# Reading a Mixed Surface: Binder Mutations Against a Thioredoxin Domain Protein

Let's begin with the chemistry. The surface we wanted to cover was a patchwork: greasy side chains beside a proline, a serine and several charged groups. A binder here had to bury the greasy parts without stranding charges, and find partners for the polar ones.

The target was a thioredoxin domain-containing protein from Dikarya, a large group of fungi. The binder was a small helical protein of 93 residues. Every structure and every outcome here was computed by a structure prediction model; nothing was measured at the bench.

Target sequence: MPLIEKSYPAIMSAIKGSSLPKTSFLVFYSSIVDGKMWCPDCVDVEPSVREAFDGAEKPEAMLFYVGKKEEWRTPENVARVDWNVRGIPTVIKLEEGKETARVTETEILDKGKWQAFLKN

Starting binder sequence: QEEEEPSSFLASMFRQALRELKAKLARLKRSGSSAEAQELINEIEGVLDLLRRRGVSPRYRRYFLRQLRRYKREAREILRRERRRRRRRRRRQ

Modelled complex:
């Protein structure tokens, strides 16, 4: 499946409705400002994340842009409130709609940790 | 102590969801697919559930509820029409 953005209510509806494969992923990125994600760490991991999820035989992943910098800094941001995401980028692994693991920038860029996280 | 208002970002996410659902409904009206209608109904119900649990302002909540309920009614009507069409085809065979 192509890695594409979904609105947050669509993501949460997919999780609730059990319409996801048994294993799926959530990708939390900074929003695009002037053609580029404003968080440099998100830019740094983007090739690795694209390689993992963008394609017909890749695991299912849902992409959510957490907002502009000021929106991300707001404690009410849904990523912070609903998922306890404290930094971006963050990738969360879901098994039957329930979180079983998560990784941030340093783990994504560590090939061994990234491959272990993606496995199964 | 100051009460926190629901963020405008949360409201913008529901507006985006409405745009996505409206586009899906338009495609469904062209296809008439009962499977697509049921999937869209299920998606709208999930969005309604999220709206009930999140603290958008009453003005936004009322607006989003009205639109989501309208979209659900339209999808349900397509589902009912297609089920009636299939029953009529079976009787002719």
């Amino acid at each position: 499946m192509p890695l594409i953005e979904k609105s947050y209510p669509a993501i949460m509806s997919a999780i609730k409705g059990s319409s996801l494969p048994k294993t799926s992923f959530l990708v939390f990125y900074s929003s695009i400002v002037d053609g580029k994600m404003w968080c440099p760490d998100c830019v740094d991991v983007e090739p690795s994340v694209r390689e993992a999820f963008d394609g017909a035989e890749k695991p299912e992943a849902m992409l959510f842009y957490v907002g502009k910098k000021e929106e991300w800094r707001t404690p009410e941001n849904v990523a912070r409130v609903d998922w306890n995401v404290r930094g971006i980028p963050t990738v969360i692994k879901l098994e039957e709609g329930k979180e079983t693991a998560r990784v941030t920038e340093t783990e994504i860029l560590d090939k061994g940790k990234w491959q272990a996280f993606l496995k199964n | 102590q100051e009460e926190e208002e629901p963020s405008s970002f949360l409201a913008s996410m529901f507006r985006q969801a409405l745009r996505e659902l409206k586009a899906k409904l338009a495609r469904l009206k062209r296809s008439g697919s009962s499977a697509e209608a049921q999937e869209l109904i299920n998606e709208i119900e999930g969005v309604l559930d999220l709206l009930r649990r999140r603290g958008v302002s009453p003005r936004y909540r009322r607006y989003f509820l009205r639109q989501l309920r309208r979209y659900k009614r339209e999808a349900r009507e397509i589902l009912r029409r297609e089920r009636r069409r299939r029953r009529r085809r079976r009787r002719r065979q």

In the starting model, the binder's helix 1 laid F9 and M13 near the target's F64 and V78, while E20 reached S7. Helix 2 met the target's first helix, around P9, M12 and K16. Each step below was compared with the reference, meaning the best design so far.

## F9→H + E43→K + D49→M

We started with three mutations at once. In the reference, F9 on helix 1 covered the target's F64, V66, G67 and E71. On helix 2, E43 made a hydrogen bond to S13 through its own backbone, and D49 formed a salt bridge with K16.

Engineered into the reference, the triple mutation was predicted to loosen binding to the target by a large margin. The model gave no trustworthy placement, so there were no new contacts to read. One likely factor was the loss of D49's negative charge opposite K16, but the three changes could not be separated. The reference stayed as it was.

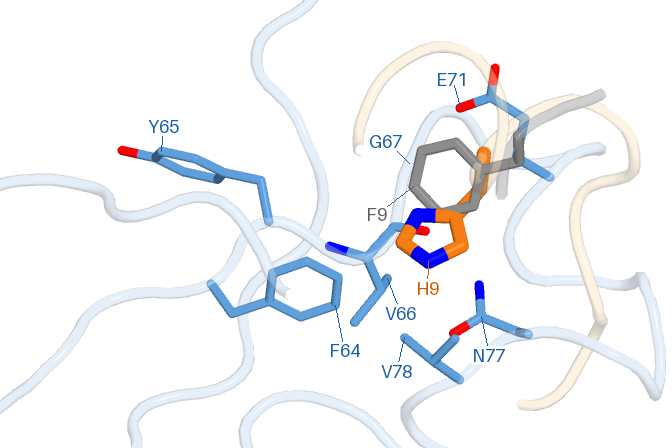
Close-up of F9→H, old side chain gray, new one orange and target residues blue, with F64, Y65, V66, G67, E71, N77 and V78 drawn. Only one of the repeated predictions is pictured each time, with dashes for its possible hydrogen bonds; the text counts only contacts that most of the models share.

## F9→S

Next, F9 changed alone. The same phenylalanine, with the same neighbors on the target (F64, V66, G67 and E71), became a serine.

Here is the call for F9→S: predicted binding was down, and far down. Again no reliable pose emerged. This time the mutation stood by itself, so the loss belonged to position 9. Serine is small and polar, and probably left the greasy surface around F64 and V66 uncovered. The reference kept F9.

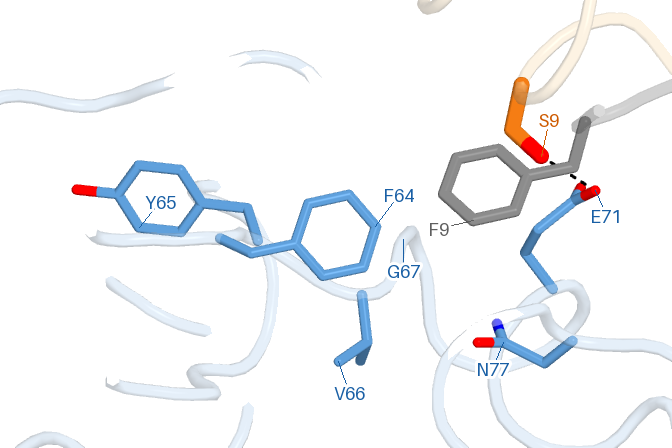
Close-up of F9→S, with target residues F64, Y65, V66, G67, E71 and N77.

## Q16→I

Two turns further along helix 1 sat Q16, which rested against the target's S7. The mutation swapped its polar side chain for a greasy, branched one.

With Q16→I, the binder was predicted to bind the target less strongly, a plain drop. The model offered no dependable view of I16, so the contacts do not explain the result. Q16 stayed in the reference.

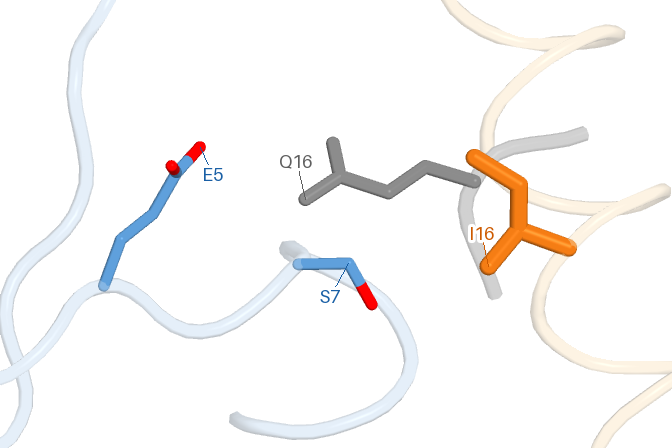
Close-up of Q16→I, with target residues E5 and S7.

## E4→V + E20→D + E43→N

This step touched three acidic residues. E4, in the loop before helix 1, had no steady contact with the target. E20 hydrogen-bonded to S7, including its backbone. E43 held S13 through the binder's own backbone.

Modeling suggested that, upon this triple mutation, the binder lost affinity for the target. The drop was plain, and the new pose was too uncertain to interpret. Aspartate keeps glutamate's charge but is shorter, so D20 may have struggled to reach S7. The step could not assign blame, and the reference was unchanged.

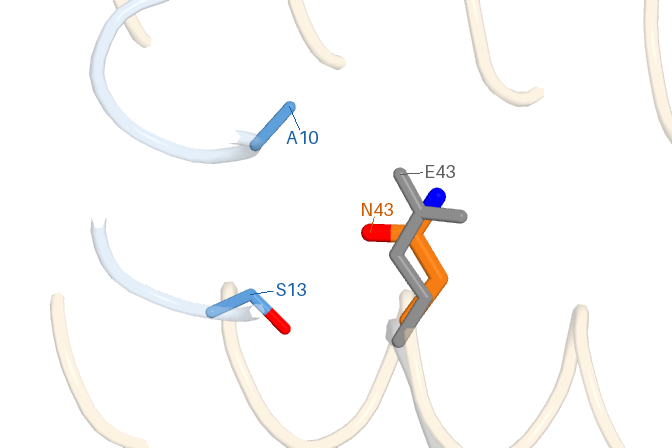
Close-up of E43→N, with the variant laid onto the earlier design's pose and target residues A10 and S13 drawn.

## E4→I

Position 4 then changed alone, from a glutamate with no steady contact to a greasy isoleucine.

The E4→I variant was scored against the reference, and its predicted binding was judged equivalent. I4 now lay against the target's E71, and the binder's P6 met E76. A greasy side chain beside a charged one probably gains little, which would fit the flat result. E4 remained in the reference.

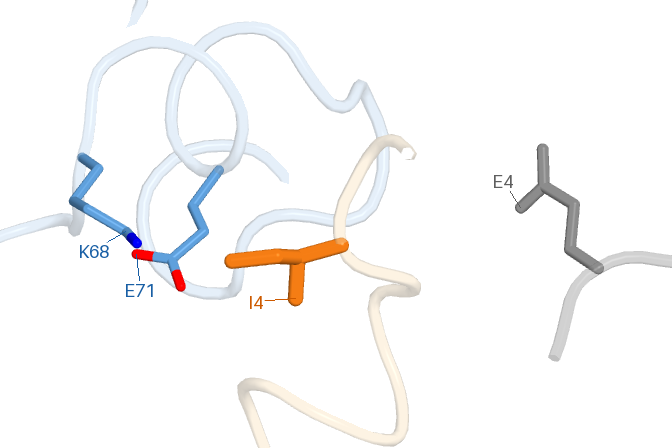
Close-up of E4→I, with the old binder laid onto the new pose and target residues K68 and E71 drawn.

## E4→L + D49→V + L50→W

Here E4, still without a steady partner, became leucine. D49 gave up its salt bridge with K16 for a valine. Its neighbor L50, which sat against the target's P9 and M12, became the much larger tryptophan.

This triple mutation, applied to the binder, yielded a predicted looser binder of the target, by a plain margin. There was no settled pose to inspect. Valine cannot pair with K16's charge, which may have contributed, though the bulk of W50 could have mattered too. The reference carried on unchanged.

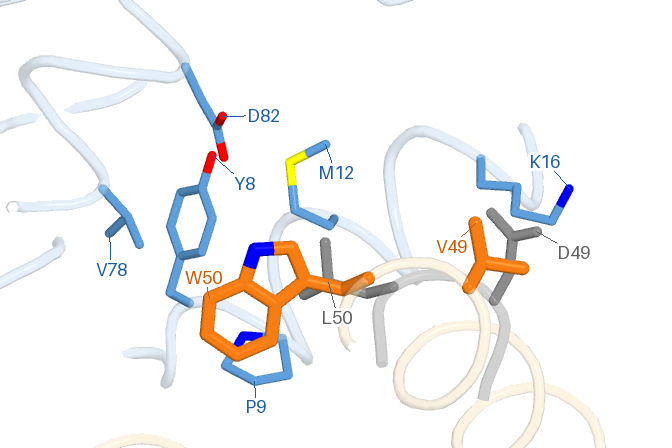
Close-up of L50→W and D49→V, with target residues Y8, P9, M12, K16, V78 and D82.

## E4→S + A17→E + D49→T

E4 and D49 changed again, this time to small polar residues. The new position was A17 on helix 1, a tiny side chain set against the target's P9.

Engineered into the reference, this combination was predicted to loosen binding substantially. The model could not place the variant with confidence. Glutamate is larger than alanine and charged, so E17 was probably a poor neighbor for P9. With D49 also altered, that remains a suspicion. None of the three was kept.

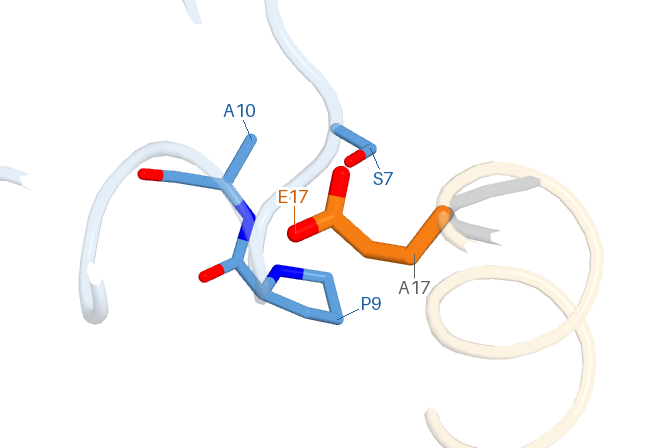
Close-up of A17→E, with the variant laid onto the earlier design's pose and target residues S7, P9 and A10 drawn.

## E5→M + M13→Q + Q16→L

All three mutations were on helix 1. E5 had no steady contact. M13 sat against the target's Y8, F64 and V78. Q16 rested on S7, and it now became leucine.

Here is the call for this trio: predicted binding was up, by a large margin. Q13 kept Y8 and F64, and its side chain added a hydrogen bond to Y8's backbone. L16 made only slight contact with E5 and S7, while M5 had no steady partner. Elsewhere, L10 met Y8 and R54 hydrogen-bonded to it. Q13's ability to be both polar and in contact may have helped, but nothing here isolated it. All three mutations entered the reference.

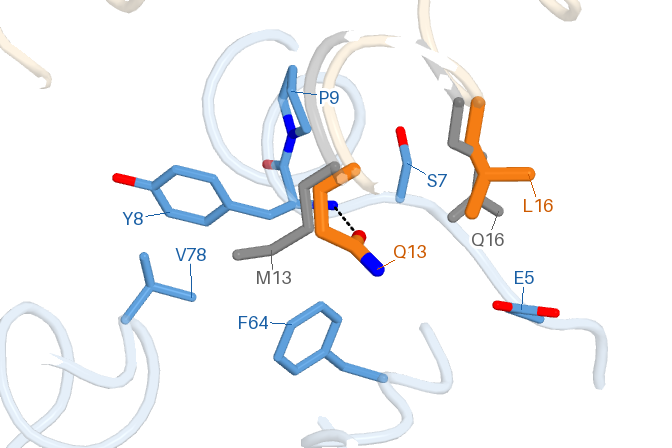
Close-up of M13→Q and Q16→L, with target residues E5, S7, Y8, P9, F64 and V78.

## V47→I

On helix 2, V47 lay against the target's P9. The mutation to isoleucine added a single carbon.

With V47→I, the binder was predicted to bind the target more strongly, a plain gain. I47 still touched P9, and E20 gained contact with S7, with a hydrogen bond to its backbone. The slightly larger greasy side chain may have filled the space by P9 better. I47 joined the reference, alongside M5, Q13 and L16.

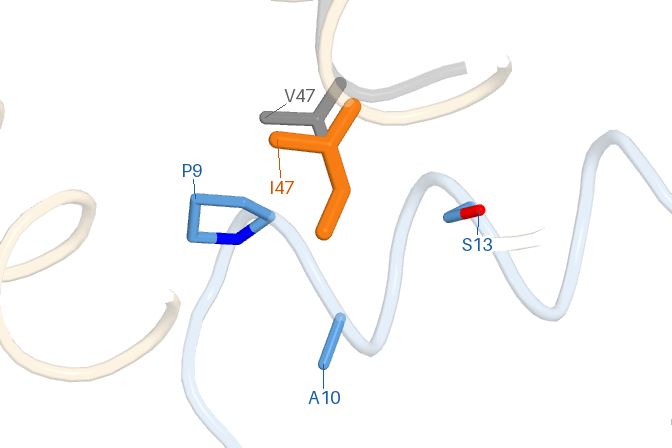
Close-up of V47→I, with target residues P9, A10 and S13.

## P6→Y + L10→F + D49→Q

P6, near the start of helix 1, had no steady contact. L10 met the target's Y8, and D49 held its salt bridge with K16. Two larger aromatic residues came in, and one charge went out.

Modeling suggested that, upon this triple mutation, the binder lost a great deal of affinity for the target. Yet Y6 reached T74, E76 and N77, and F10 touched both Y8 and V78. On the other side of the ledger, Q49 had no steady partner and E20 lost its packing against S7. Neutral glutamine cannot replace D49's salt bridge, a plausible part of the cost. The reference stayed put.

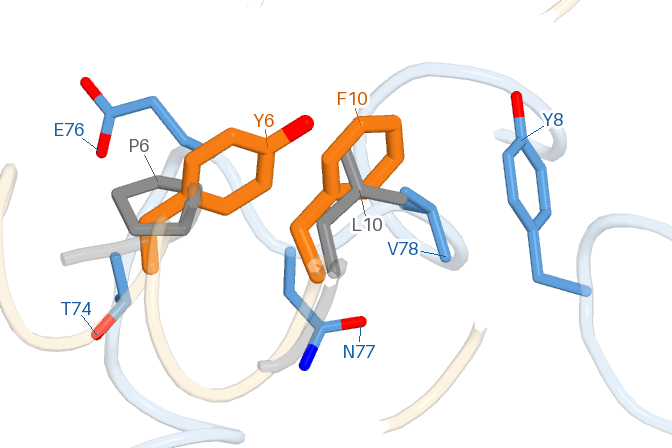
Close-up of P6→Y and L10→F, with target residues Y8, T74, E76, N77 and V78.

## E2→V

Out in the leading loop, E2 had no steady contact with the target. It became valine.

The E2→V variant was scored against the reference, and its predicted binding was judged equivalent. V2 had no steady contact either. A side chain that meets nothing before or after has little obvious way to matter. E2 was retained.

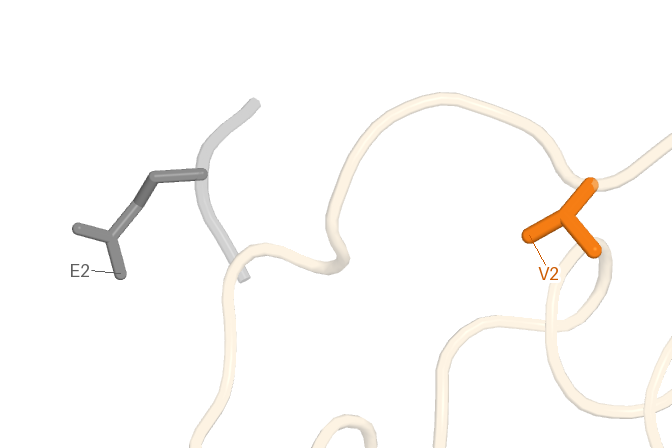
Close-up of E2→V, with the old binder laid onto the new pose and no target residue close enough to be drawn.

## P6→M + K22→A + L50→Y

P6 and K22, both on helix 1, had no steady partners. L50, on helix 2, touched the target's Y8, P9 and M12.

This triple mutation, applied to the binder, yielded one predicted to be equivalent to the reference. M6 reached T74, E76 and N77, and M5 now met E70 and E71. Y50 kept all of L50's neighbors, perhaps because its aromatic ring is still largely greasy. In exchange, L10 and R54 lost their contacts with Y8, and the binder's E2 came near E76, a like charge. Gains and losses may have offset each other. Nothing was carried forward.

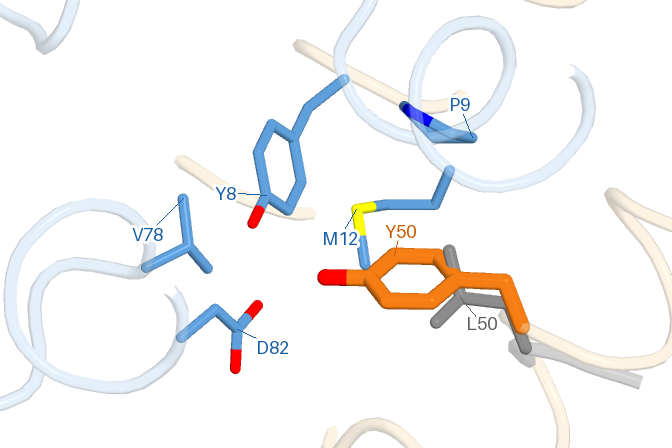
Close-up of L50→Y, with target residues Y8, P9, M12, V78 and D82.

## R92→H

This mutation sat at the far end of helix 3, where R92 had no steady contact with the target.

Engineered into the reference, R92→H was predicted to preserve binding to the target. H92 had no steady contact either, so the likely reason is simply distance from the interface. R92 stayed.

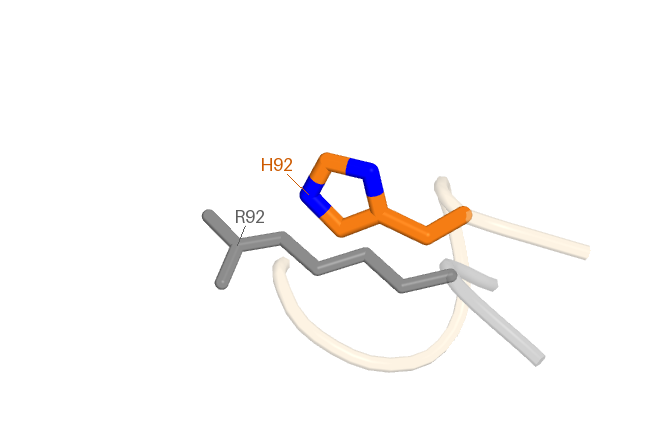
Close-up of R92→H, with no target residue close enough to be drawn.

## L10→M + L16→R + I47→L

Three greasy residues changed together. L10 met the target's Y8, L16 sat by E5 and S7, and I47 lay against P9.

Here is the call for this combination: predicted binding was down, plainly. On paper it gained a good deal. M10 touched Y8 and V78, R16 formed a salt bridge with E5, and L47 kept P9. But E20 lost its contacts with S7, hydrogen bonds included. R16 also sat against K6, another positive charge, which may have offset some of its benefit. The reference did not change.

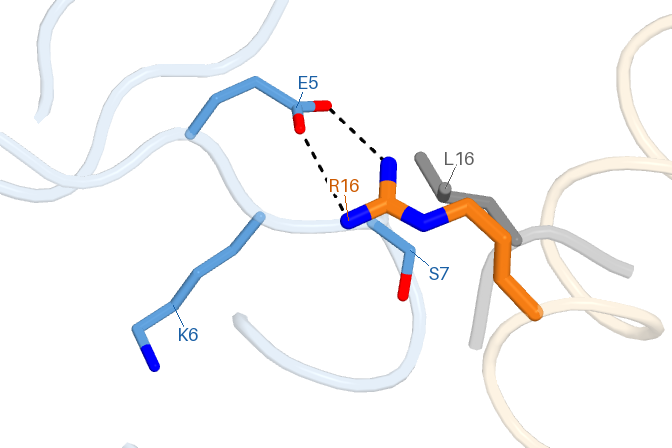
Close-up of L16→R, with target residues E5, K6 and S7.

## Q13→M + F14→Y + E20→I

This step returned position 13 to methionine. Q13 had hydrogen-bonded to Y8's backbone and touched Y8 and F64. F14 lay against P9, and E20 hydrogen-bonded to S7.

With these three mutations, the binder was predicted to bind the target much less strongly. The binder also settled in a different pose: M13 met I11, A14, I15 and M62, Y14 met I15, and I20 met I4, E5 and Y8. Isoleucine cannot make E20's side-chain hydrogen bonds, so losing that anchor may have contributed. The shifted pose prevents any finer assignment. The reference held.

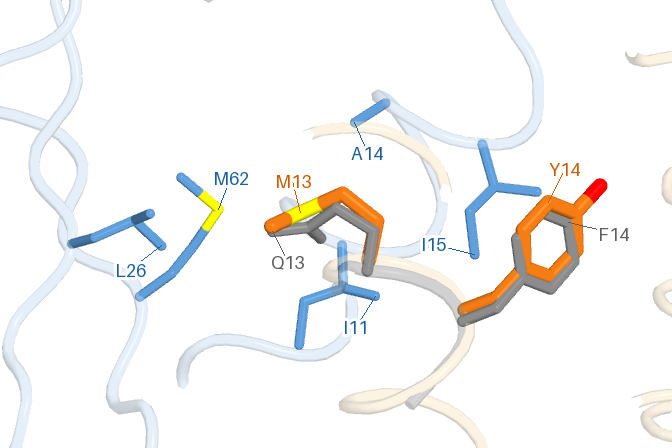
Close-up of Q13→M and F14→Y, with the old binder laid onto the new pose and target residues I11, A14, I15, L26 and M62 drawn.

## M5→K + I47→E + R54→K

M5 had no steady contact, and I47 lay against P9. R54, in the loop after helix 2, hydrogen-bonded to the target's Y8 and formed a salt bridge with D82.

Modeling suggested that, upon this triple mutation, the binder retained its affinity for the target. K54 kept both the hydrogen bond and the salt bridge, as its positive charge would allow. E47 still touched P9, and K5 met nothing steadily. The reference kept M5, I47 and R54.

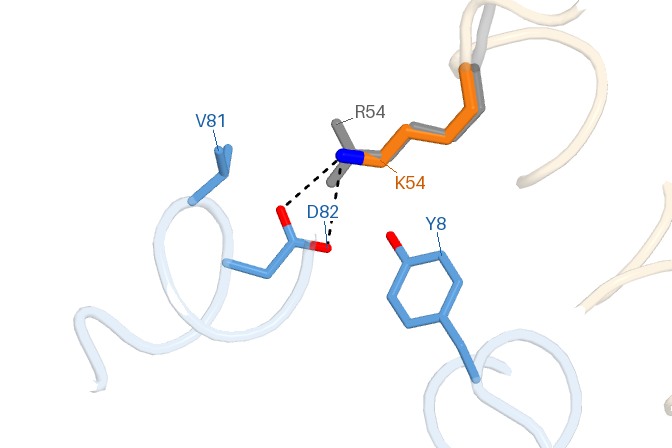
Close-up of R54→K, with target residues Y8, V81 and D82.

## The design that stood at the end

The best design carried E5→M + M13→Q + Q16→L + V47→I, and was predicted to bind far better than the starting binder.

Final binder sequence: QEEEMPSSFLASQFRLALRELKAKLARLKRSGSSAEAQELINEIEGILDLLRRRGVSPRYRRYFLRQLRRYKREAREILRRERRRRRRRRRRQ

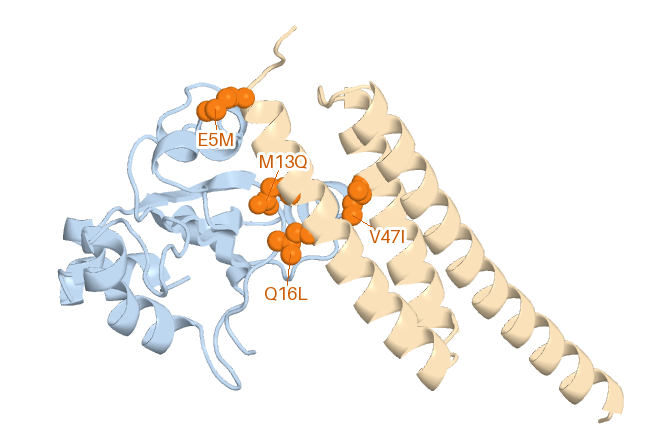
The whole final complex, with the target pale blue, the binder pale orange and the side chains that differ from the start shown as orange spheres.

## What this target wants from a binder

The clearest lesson concerned position 9. The predictions favor keeping phenylalanine against the target's F64, V66 and G67, since serine alone was costly and histidine fell in a losing group. At position 13, they favor glutamine, which can touch Y8 and F64 while bonding to Y8's backbone, although it was only ever tested in company. Position 16 is subtler: isoleucine did worse alone, while leucine arrived within a winning trio, so "greasy" is too crude a rule.

Around P9, the predictions favor a small residue at 17 and isoleucine at 47. Isoleucine beat valine directly, but glutamate at 47 was tolerated within a flat group, so that site is not strictly greasy. At 50, leucine and tyrosine both look workable, while tryptophan remains doubtful.

For the polar partners, the predictions favor glutamate at 20 for S7, an acid at 49 for K16, and a positive charge at 54 for D82. Every replacement tried at 20 or 49 fell in a losing group, but none was tested alone. E43 reaches S13 through its backbone, so what its side chain needs is still open.

What to avoid? Losing the ring at 9 is the best-supported warning; giving up the acids at 20 and 49 is a reasonable, less certain one. And new contacts are not enough: several variants gained neighbors without any predicted gain in binding. Mutations at 2 and 92, far from any steady contact, changed little, so the predictions favor spending effort where the binder already meets the target.